Designing a nanobody against a DUF3617 family protein

Target sequence: MKMVIALFACSAGFALSAPLPQEAWRDLNVRYTIFSGYTLSDRDAPTATDRKLAILVDGPAAEEIFDSIGPDMPSSCSQEKGDRDRQKQGVQCNYTARRAAKGYECWIGLDLRTGKSIPTASC

Starting nanobody sequence: QVQLVESGGSLVQPGGSLRLSCAASGRTLSILVVGWFRQAPGKEREFVAAIDFIRDSTNYADSAKGRFTLSRDNTKNTVYLQMNSLKPDDTAVYYCAALSPMFRRYRMENADYWGQGTQVTVSS

Modelled complex:
Amino acid sequence: MKMVIALFACSAGFALSAPLPQEAWRDLNVRYTIFSGYTLSDRDAPTATDRKLAILVDGPAAEEIFDSIGPDMPSSCSQEKGDRDRQKQGVQCNYTARRAAKGYECWIGLDLRTGKSIPTASC
Amino acid sequence: QVQLVESGGSLVQPGGSLRLSCAASGRTLSILVVGWFRQAPGKEREFVAAIDFIRDSTNYADSAKGRFTLSRDNTKNTVYLQMNSLKPDDTAVYYCAALSPMFRRYRMENADYWGQGTQVTVSS
């Protein structure tokens, strides 16, 4: 307690060490659109009766989402070796093997009239 | 519902330049990624360049890098392919295509819509 370490504010509480990782809130930069239509492939301007949100997530957040919504679908939409797809309602994630660490993308879709999770992107 | 029309193909000498246009009409808000492909006689259709409005990015095949540039006119629903330093190997029919939002490869199978093509011929 009274060692040279005490010059660094050593205490009985051991606040000098961080034995557990701190949970940090992280910045997330995404692309989004609000639209009408069945999917993004037939997208038009939103209307009073048809308003959907589509969010494209990439980077570390997309990998975390991908890992959280498993398992892999039996086959990928691309049918390319090493490509993997996962989907949970309106959360549609893919891993593109040839992009390696940059291979993760997730689409997050919501029906803004109902608040329901809905798919918005298609192969 | 969506129509793509290419224009600007012509005969040009080696080292010359051309600007190709891909004009969209119809339900144009559904056009999210525009790719240029080309097909030389006796060859498969190959990727040239793409502009991605979802991801705000461009991508070029190795054969096009440094010579070709994509751009868009915000007011005309038109994508341009500026082709400089043209070589005889660039002779082909050039097609524009709209790719699906979840495309993973710049391949023909990922295109939802195609234009009719425009002929580019590079010879003396």
């Amino acid at each position: 307690m009274k060692m040279v370490i005490a010059l660094f504010a050593c205490s009985a509480g051991f606040a000098l060490s961080a034995p557990l990782p701190q949970e940090a809130w992280r910045d997330l930069n995404v692309r989004y659109t609000i639209f009408s239509g069945y999917t993004l492939s037939d997208r038009d301007a939103p209307t009073a009766t048809d308003r959907k949100l589509a969010i494209l997530v990439d980077g570390p957040a997309a990998e975390e989402i991908f890992d959280s919504i498993g398992p892999d679908m039996p086959s990928s939409c691309s049918q390319e070796k090493g490509d993997r797809d996962r989907q949970k309602q309106g959360v549609q994630c893919n891993y593109t093997a040839r992009r390696a660490a940059k291979g993760y993308e997730c689409w997050i879709g919501l029906d803004l009239r109902t608040g329901k999770s809905i798919p918005t992107a298609s192969c | 519902q969506v129509q793509l029309v290419e224009s600007g193909g012509s005969l040009v000498q080696p080292g010359g330049s051309l600007r190709l246009s891909c004009a969209a009409s119809g339900r144009t808000l559904s056009i999210l990624v525009v790719g240029w492909f080309r097909q030389a006689p006796g060859k498969e259709r190959e990727f040239v360049a793409a502009i991605d409005f979802i991801r705000d990015s461009t991508n070029y095949a190795d054969s096009a890098k440094g010579r070709f540039t994509l751009s868009r006119d915000n007011t005309k629903n038109t994508v341009y392919l500026q082709m400089n330093s043209l070589k005889p190997d660039d002779t082909a029919v050039y097609y524009c295509a709209a790719l699906s939002p979840m495309f993973r490869r710049y391949r023909m199978e990922n295109a939802d819509y195609w234009g009719q093509g425009t002929q580019v011929t590079v010879s003396s």

The target is a DUF3617 family protein from the Telluria group, possibly a single domain of it. The binder's CDR1 lies along the target loop from L40 to A45. CDR2 meets target strand residues R31, L56, E105 and W107, while CDR3 reaches W107, the loop around S78 and E80, and the tail near S122. Numbering is sequential along each chain, with no antibody numbering scheme. All structures and binding outcomes here are computed predictions, and none has been measured.

Round 1. Binder S30, in CDR1, rests against target S41 and D42. How does S30D compare with the starting design?

Result: Predicted affinity decreases sharply, and the starting design remains the running best. The aspartate hydrogen bonds to the backbone of target D42 and R43, but it also puts a negative charge beside D42. Repulsion probably outweighs the added bonds.

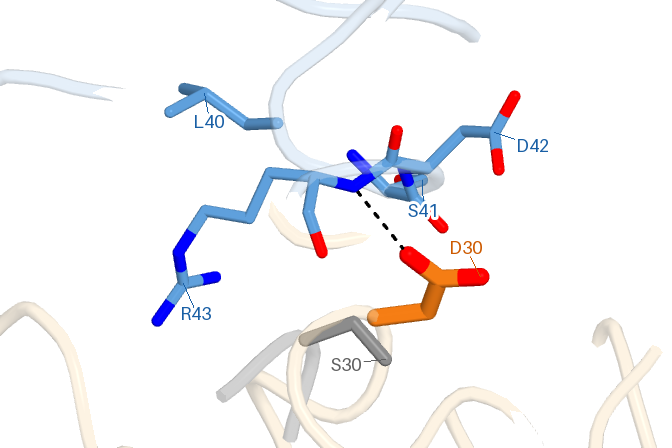
S30D beside target L40, S41, D42 and R43, with the old side chain gray, the new one orange and target residues blue. Each close-up shows one of several predicted models, with close polar atoms joined by dashes; only those that persist from model to model count as bonds in the text.

Round 2. Binder R55, in CDR2, lies against target L56 and forms a salt bridge with target E105. What does R55H do?

Result: There is a large decrease in predicted affinity, so R55 stays. Histidine still touches both residues, but only hydrogen bonds to E105, and binder D56 loses its salt bridge to target R31. A shorter, mostly neutral side chain seems a poor substitute for arginine here.

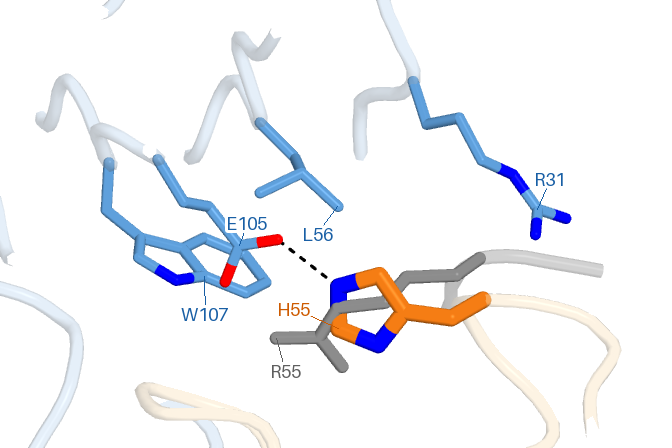
R55H with target R31, L56, E105 and W107.

Round 3. The same binder arginine, paired with target E105 and touching L56, now becomes glutamine. How does R55Q fare?

Result: Predicted affinity decreases steeply, and the change is dropped. The binder cannot be placed reliably, so there are no new contacts to interpret. Both replacements give up a dependable positive charge, suggesting that the pairing with E105 matters.

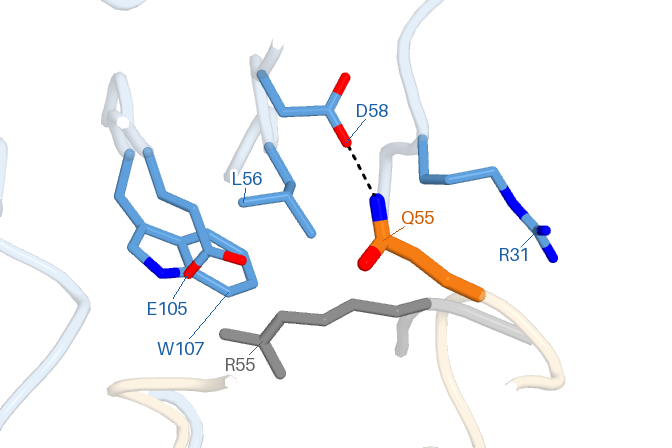
R55Q with target R31, L56, D58, E105 and W107.

Round 4. Binder R104, in CDR3, touches target S78, hydrogen bonds to N94 and forms a salt bridge with D85. What follows from R104T?

Result: Predicted affinity increases, and R104T enters the running best. The old contacts give way to a hydrogen bond from the threonine's backbone to target R98. The backbone of binder P101 also bonds to target W107, and binder R105 meets target T96. A compact side chain may let CDR3 settle better, making up for the lost salt bridge.

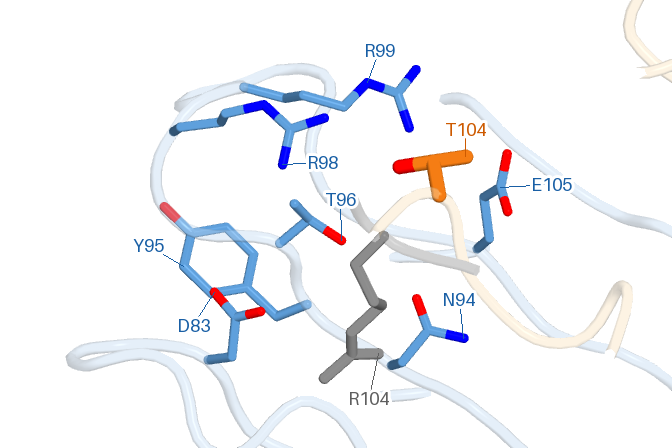
R104T with target D83, N94, T96, R98, R99 and E105.

Round 5. Binder L32, in CDR1, contacts target L40 and R43. Binder I54, in CDR2, leans on target W107 and bonds through its backbone to R31. What is the effect of L32W+I54Y?

Result: The pair brings a large decrease in predicted affinity and is discarded. No trustworthy binding arrangement emerges. The aromatic rings may crowd spaces suited to aliphatic side chains, but either change could be responsible.

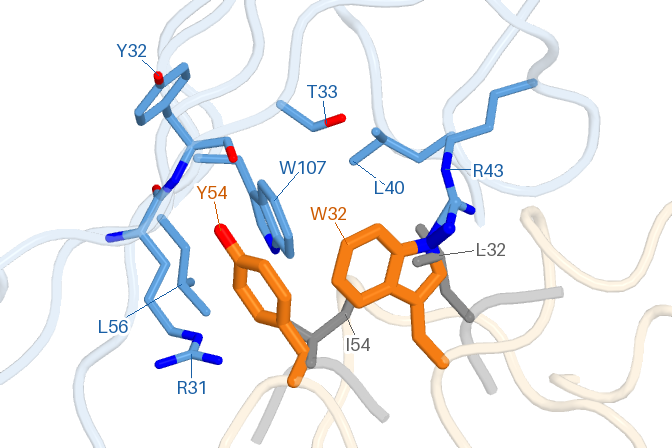
L32W+I54Y with target R31, L40, R43, L56 and W107.

Round 6. Binder T28, in CDR1, hydrogen bonds to target D44 through both side chain and backbone, while binder I54 meets target W107 and R31. What happens with T28R+I54H?

Result: Predicted affinity decreases greatly, and neither change is kept. The arginine finds no lasting partner despite the acidic D44 nearby. The histidine retains the isoleucine's contacts and adds target L56, which binder R55 no longer touches. Losing the bonds to D44 and disturbing CDR2 are both plausible causes.

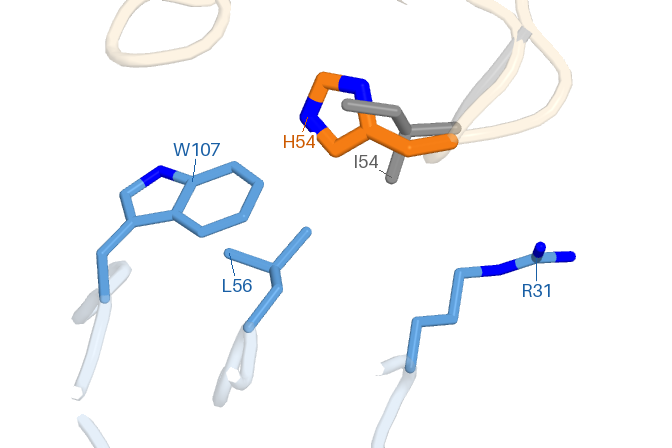
I54H with target R31, L56 and W107.

Round 7. In CDR3, binder P101 sits against target L40, W107 and A121, with a backbone hydrogen bond to W107. Binder F103 touches target C77. How does P101Y+F103Y perform?

Result: A steep decrease in predicted affinity leaves the running best as it was. The binder shifts on the target, with its Y101 only grazing target S41 and its Y103 meeting target C123. Binder L32 comes away from target L40 and R43. At least one tyrosine appears incompatible with the earlier fit.

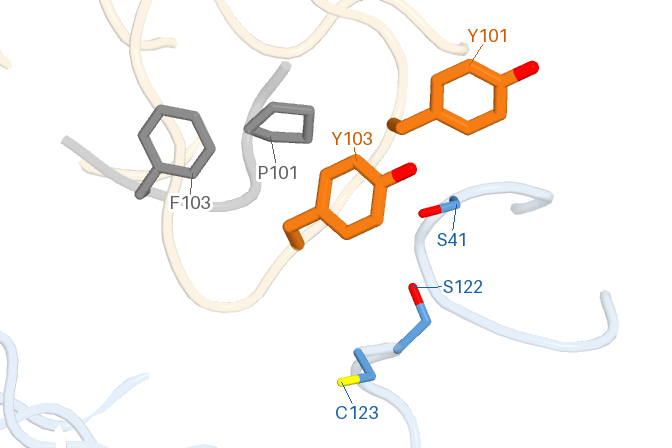
P101Y+F103Y with target S41, S122 and C123, the old binder overlaid on the new pose.

Round 8. Binder R107, in CDR3, lies against target S78 and forms a salt bridge with E80. What does R107G do?

Result: Predicted affinity decreases, so the arginine is retained. Glycine makes no persistent target contact, and the backbone bond from binder P101 to target W107 disappears. Removing the charge pair probably costs binding, and glycine may also loosen the loop.

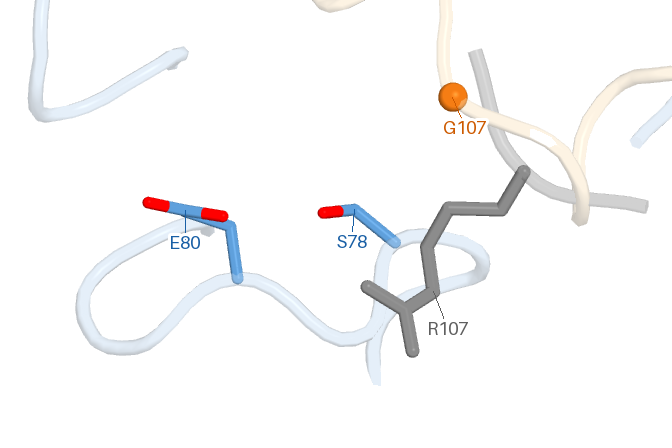
R107G with target S78 and E80.

Round 9. Binder P101, resting on target L40, W107 and A121, is now changed alone. What comes of P101F?

Result: Predicted affinity decreases sharply, and proline stays. The binder again shifts and its L32 leaves target L40 and R43, while the phenylalanine merely brushes target S122 and C123. An aromatic ring here is thus enough to upset the modelled fit, perhaps because proline's compact, rigid shape is needed.

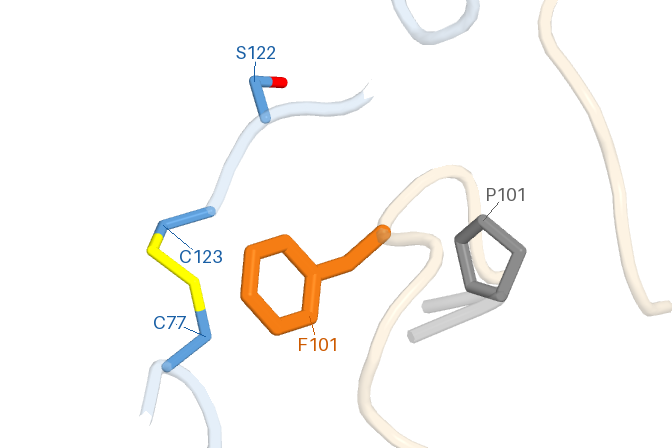
P101F with target C77, S122 and C123, the old binder overlaid on the new pose.

Round 10. Binder L32 touches target L40 and R43, and binder T104 bonds through its backbone to target R98. How does L32Y+T104Y compare?

Result: Predicted affinity decreases, and the pair is set aside. Binder Y32 trades the leucine's contacts for target S41, hydrogen bonding to its backbone. Binder Y104 reaches target R99 and E105 but loses the bond to R98. The new contacts apparently do not repay the lost ones, though the two changes cannot be separated.

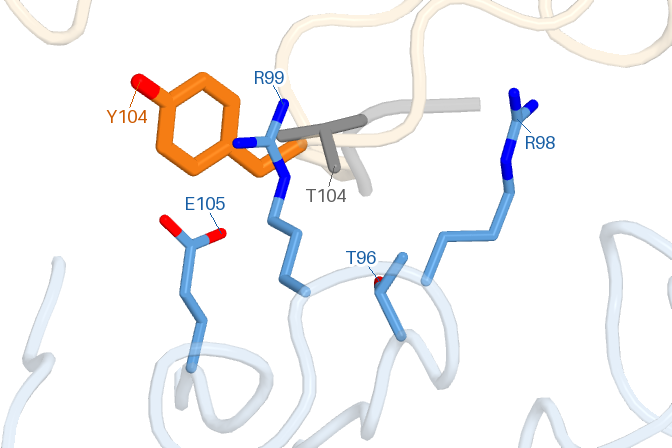
T104Y with target T96, R98, R99 and E105.

Round 11. At the end of CDR3, binder D112 hydrogen bonds to target S41. Binder Y113 touches target S41 and hydrogen bonds to D42. What does D112Y+Y113F bring?

Result: Predicted affinity increases, and both changes join R104T in the running best. Binder Y112 spans target S41 and C123 and hydrogen bonds to S122, while binder F113 hardly reaches S41. Binder R27 gains a salt bridge to target D44. Filling the space between the target's loop and tail may help, as may removing an acid near D42, but neither change is tested alone.

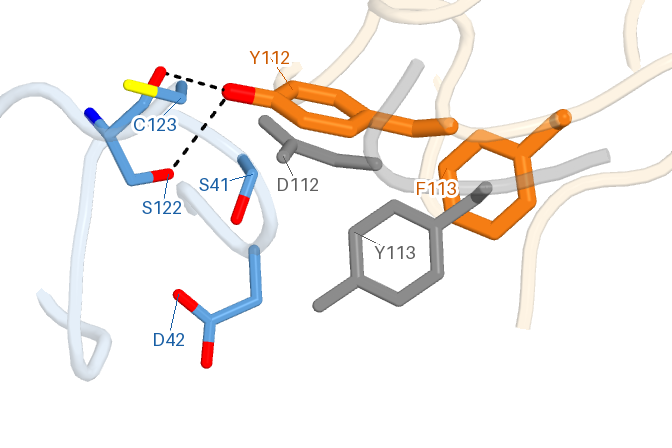
D112Y+Y113F with target S41, D42, S122 and C123.

Round 12. Binder L29, in CDR1, lies on target R43 and D44 and bonds through its backbone to R43. Binder N110, in CDR3, hydrogen bonds to the backbone of target C123. What is the outcome of L29I+N110K?

Result: The decrease in predicted affinity is large, and neither change carries forward. Isoleucine keeps the leucine's contacts, while lysine touches target C77 and C123 without the hydrogen bond. Binder P101 also loses target L40. These small differences do not clearly explain so large a fall.

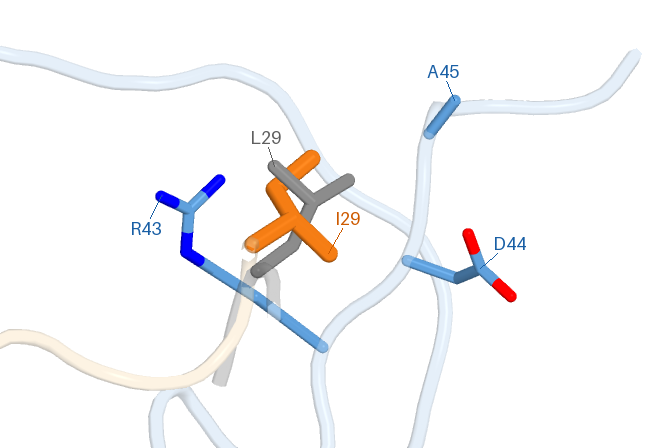
L29I with target R43, D44 and A45.

Round 13. Binder S30 nestles against target S41, D42 and R43, hydrogen bonding to the backbone of S41. Binder D56, in CDR2, forms a salt bridge with target R31. How does S30F+D56G fare?

Result: Predicted affinity decreases steeply, leaving the running best in place. Phenylalanine makes only a backbone bond to target R43, and glycine has no stable partner. Losing either the serine's close fit or the salt bridge could account for this.

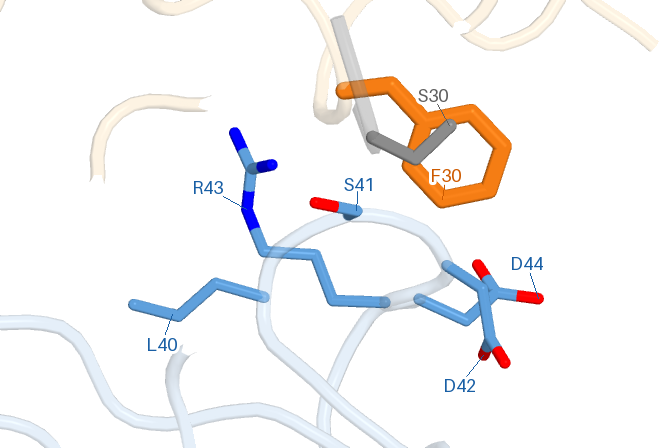
S30F with target L40, S41, D42, R43 and D44.

Round 14. Binder D56 pairs with target R31, and binder Y112 touches target S41 and C123 while hydrogen bonding to S122. What does D56E+Y112F do?

Result: Predicted affinity is essentially unchanged, so the running best stands. Glutamate preserves the salt bridge, and phenylalanine keeps the contacts with S41 and C123 but not the bonds to S122. Unless the changes offset each other, the charge at binder position 56 and the ring at 112 seem to matter more than the acid's length or the hydroxyl.

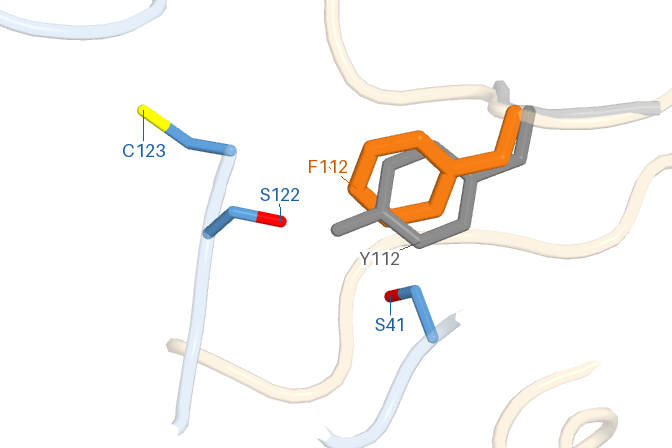
Y112F with target S41, S122 and C123.

Round 15. In the running best, binder P101 rests on target L40. What is the effect of P101L?

Result: Predicted affinity decreases greatly, and proline is kept. Leucine still touches L40, but binder L32 loses that contact and binder M102 loses its backbone bond to target W107. Every replacement tried here is larger and less constrained, so proline probably serves to shape CDR3 in a tight space.

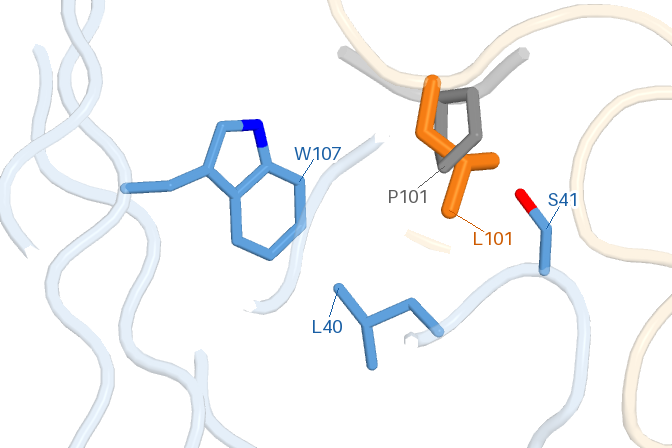
P101L with target L40, S41 and W107.

The best design overall is R104T+D112Y+Y113F, with higher predicted affinity than the start and a confidently modelled interface.

Final nanobody sequence: QVQLVESGGSLVQPGGSLRLSCAASGRTLSILVVGWFRQAPGKEREFVAAIDFIRDSTNYADSAKGRFTLSRDNTKNTVYLQMNSLKPDDTAVYYCAALSPMFTRYRMENAYFWGQGTQVTVSS

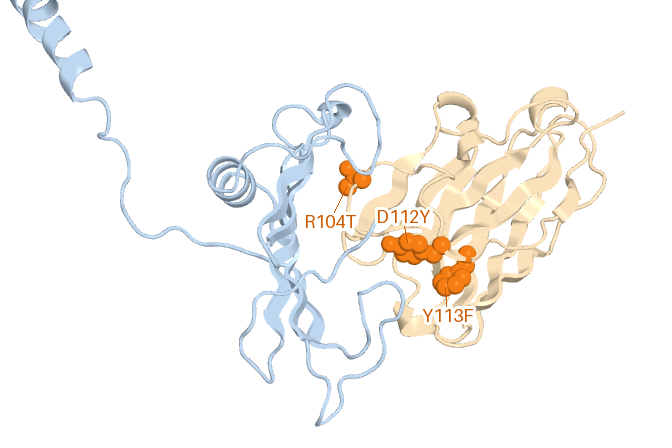
The final complex, with the target pale blue, the binder pale orange and side chains that differ from the start as orange spheres.

The predictions favor a binder that complements the target's charges, with R55 facing target E105, R107 facing target E80 and an acid at position 56 facing target R31. Along the target's L40 to D44 loop, they favor a small, neutral residue at binder position 30. Keeping binder T28, L29, L32, I54 and N110 also looks prudent, although these are only changed in pairs.

In CDR3, the predictions favor proline at 101 against target L40, beside M102 with its broad contact from target C77 to C123. They prefer a compact threonine at 104 near target R98, and an aromatic ring at 112 between target S41 and C123, tested together with F113. They argue against placing an acid beside target D42, removing the charge from binder R55 or R107, and adding bulk at binder position 101.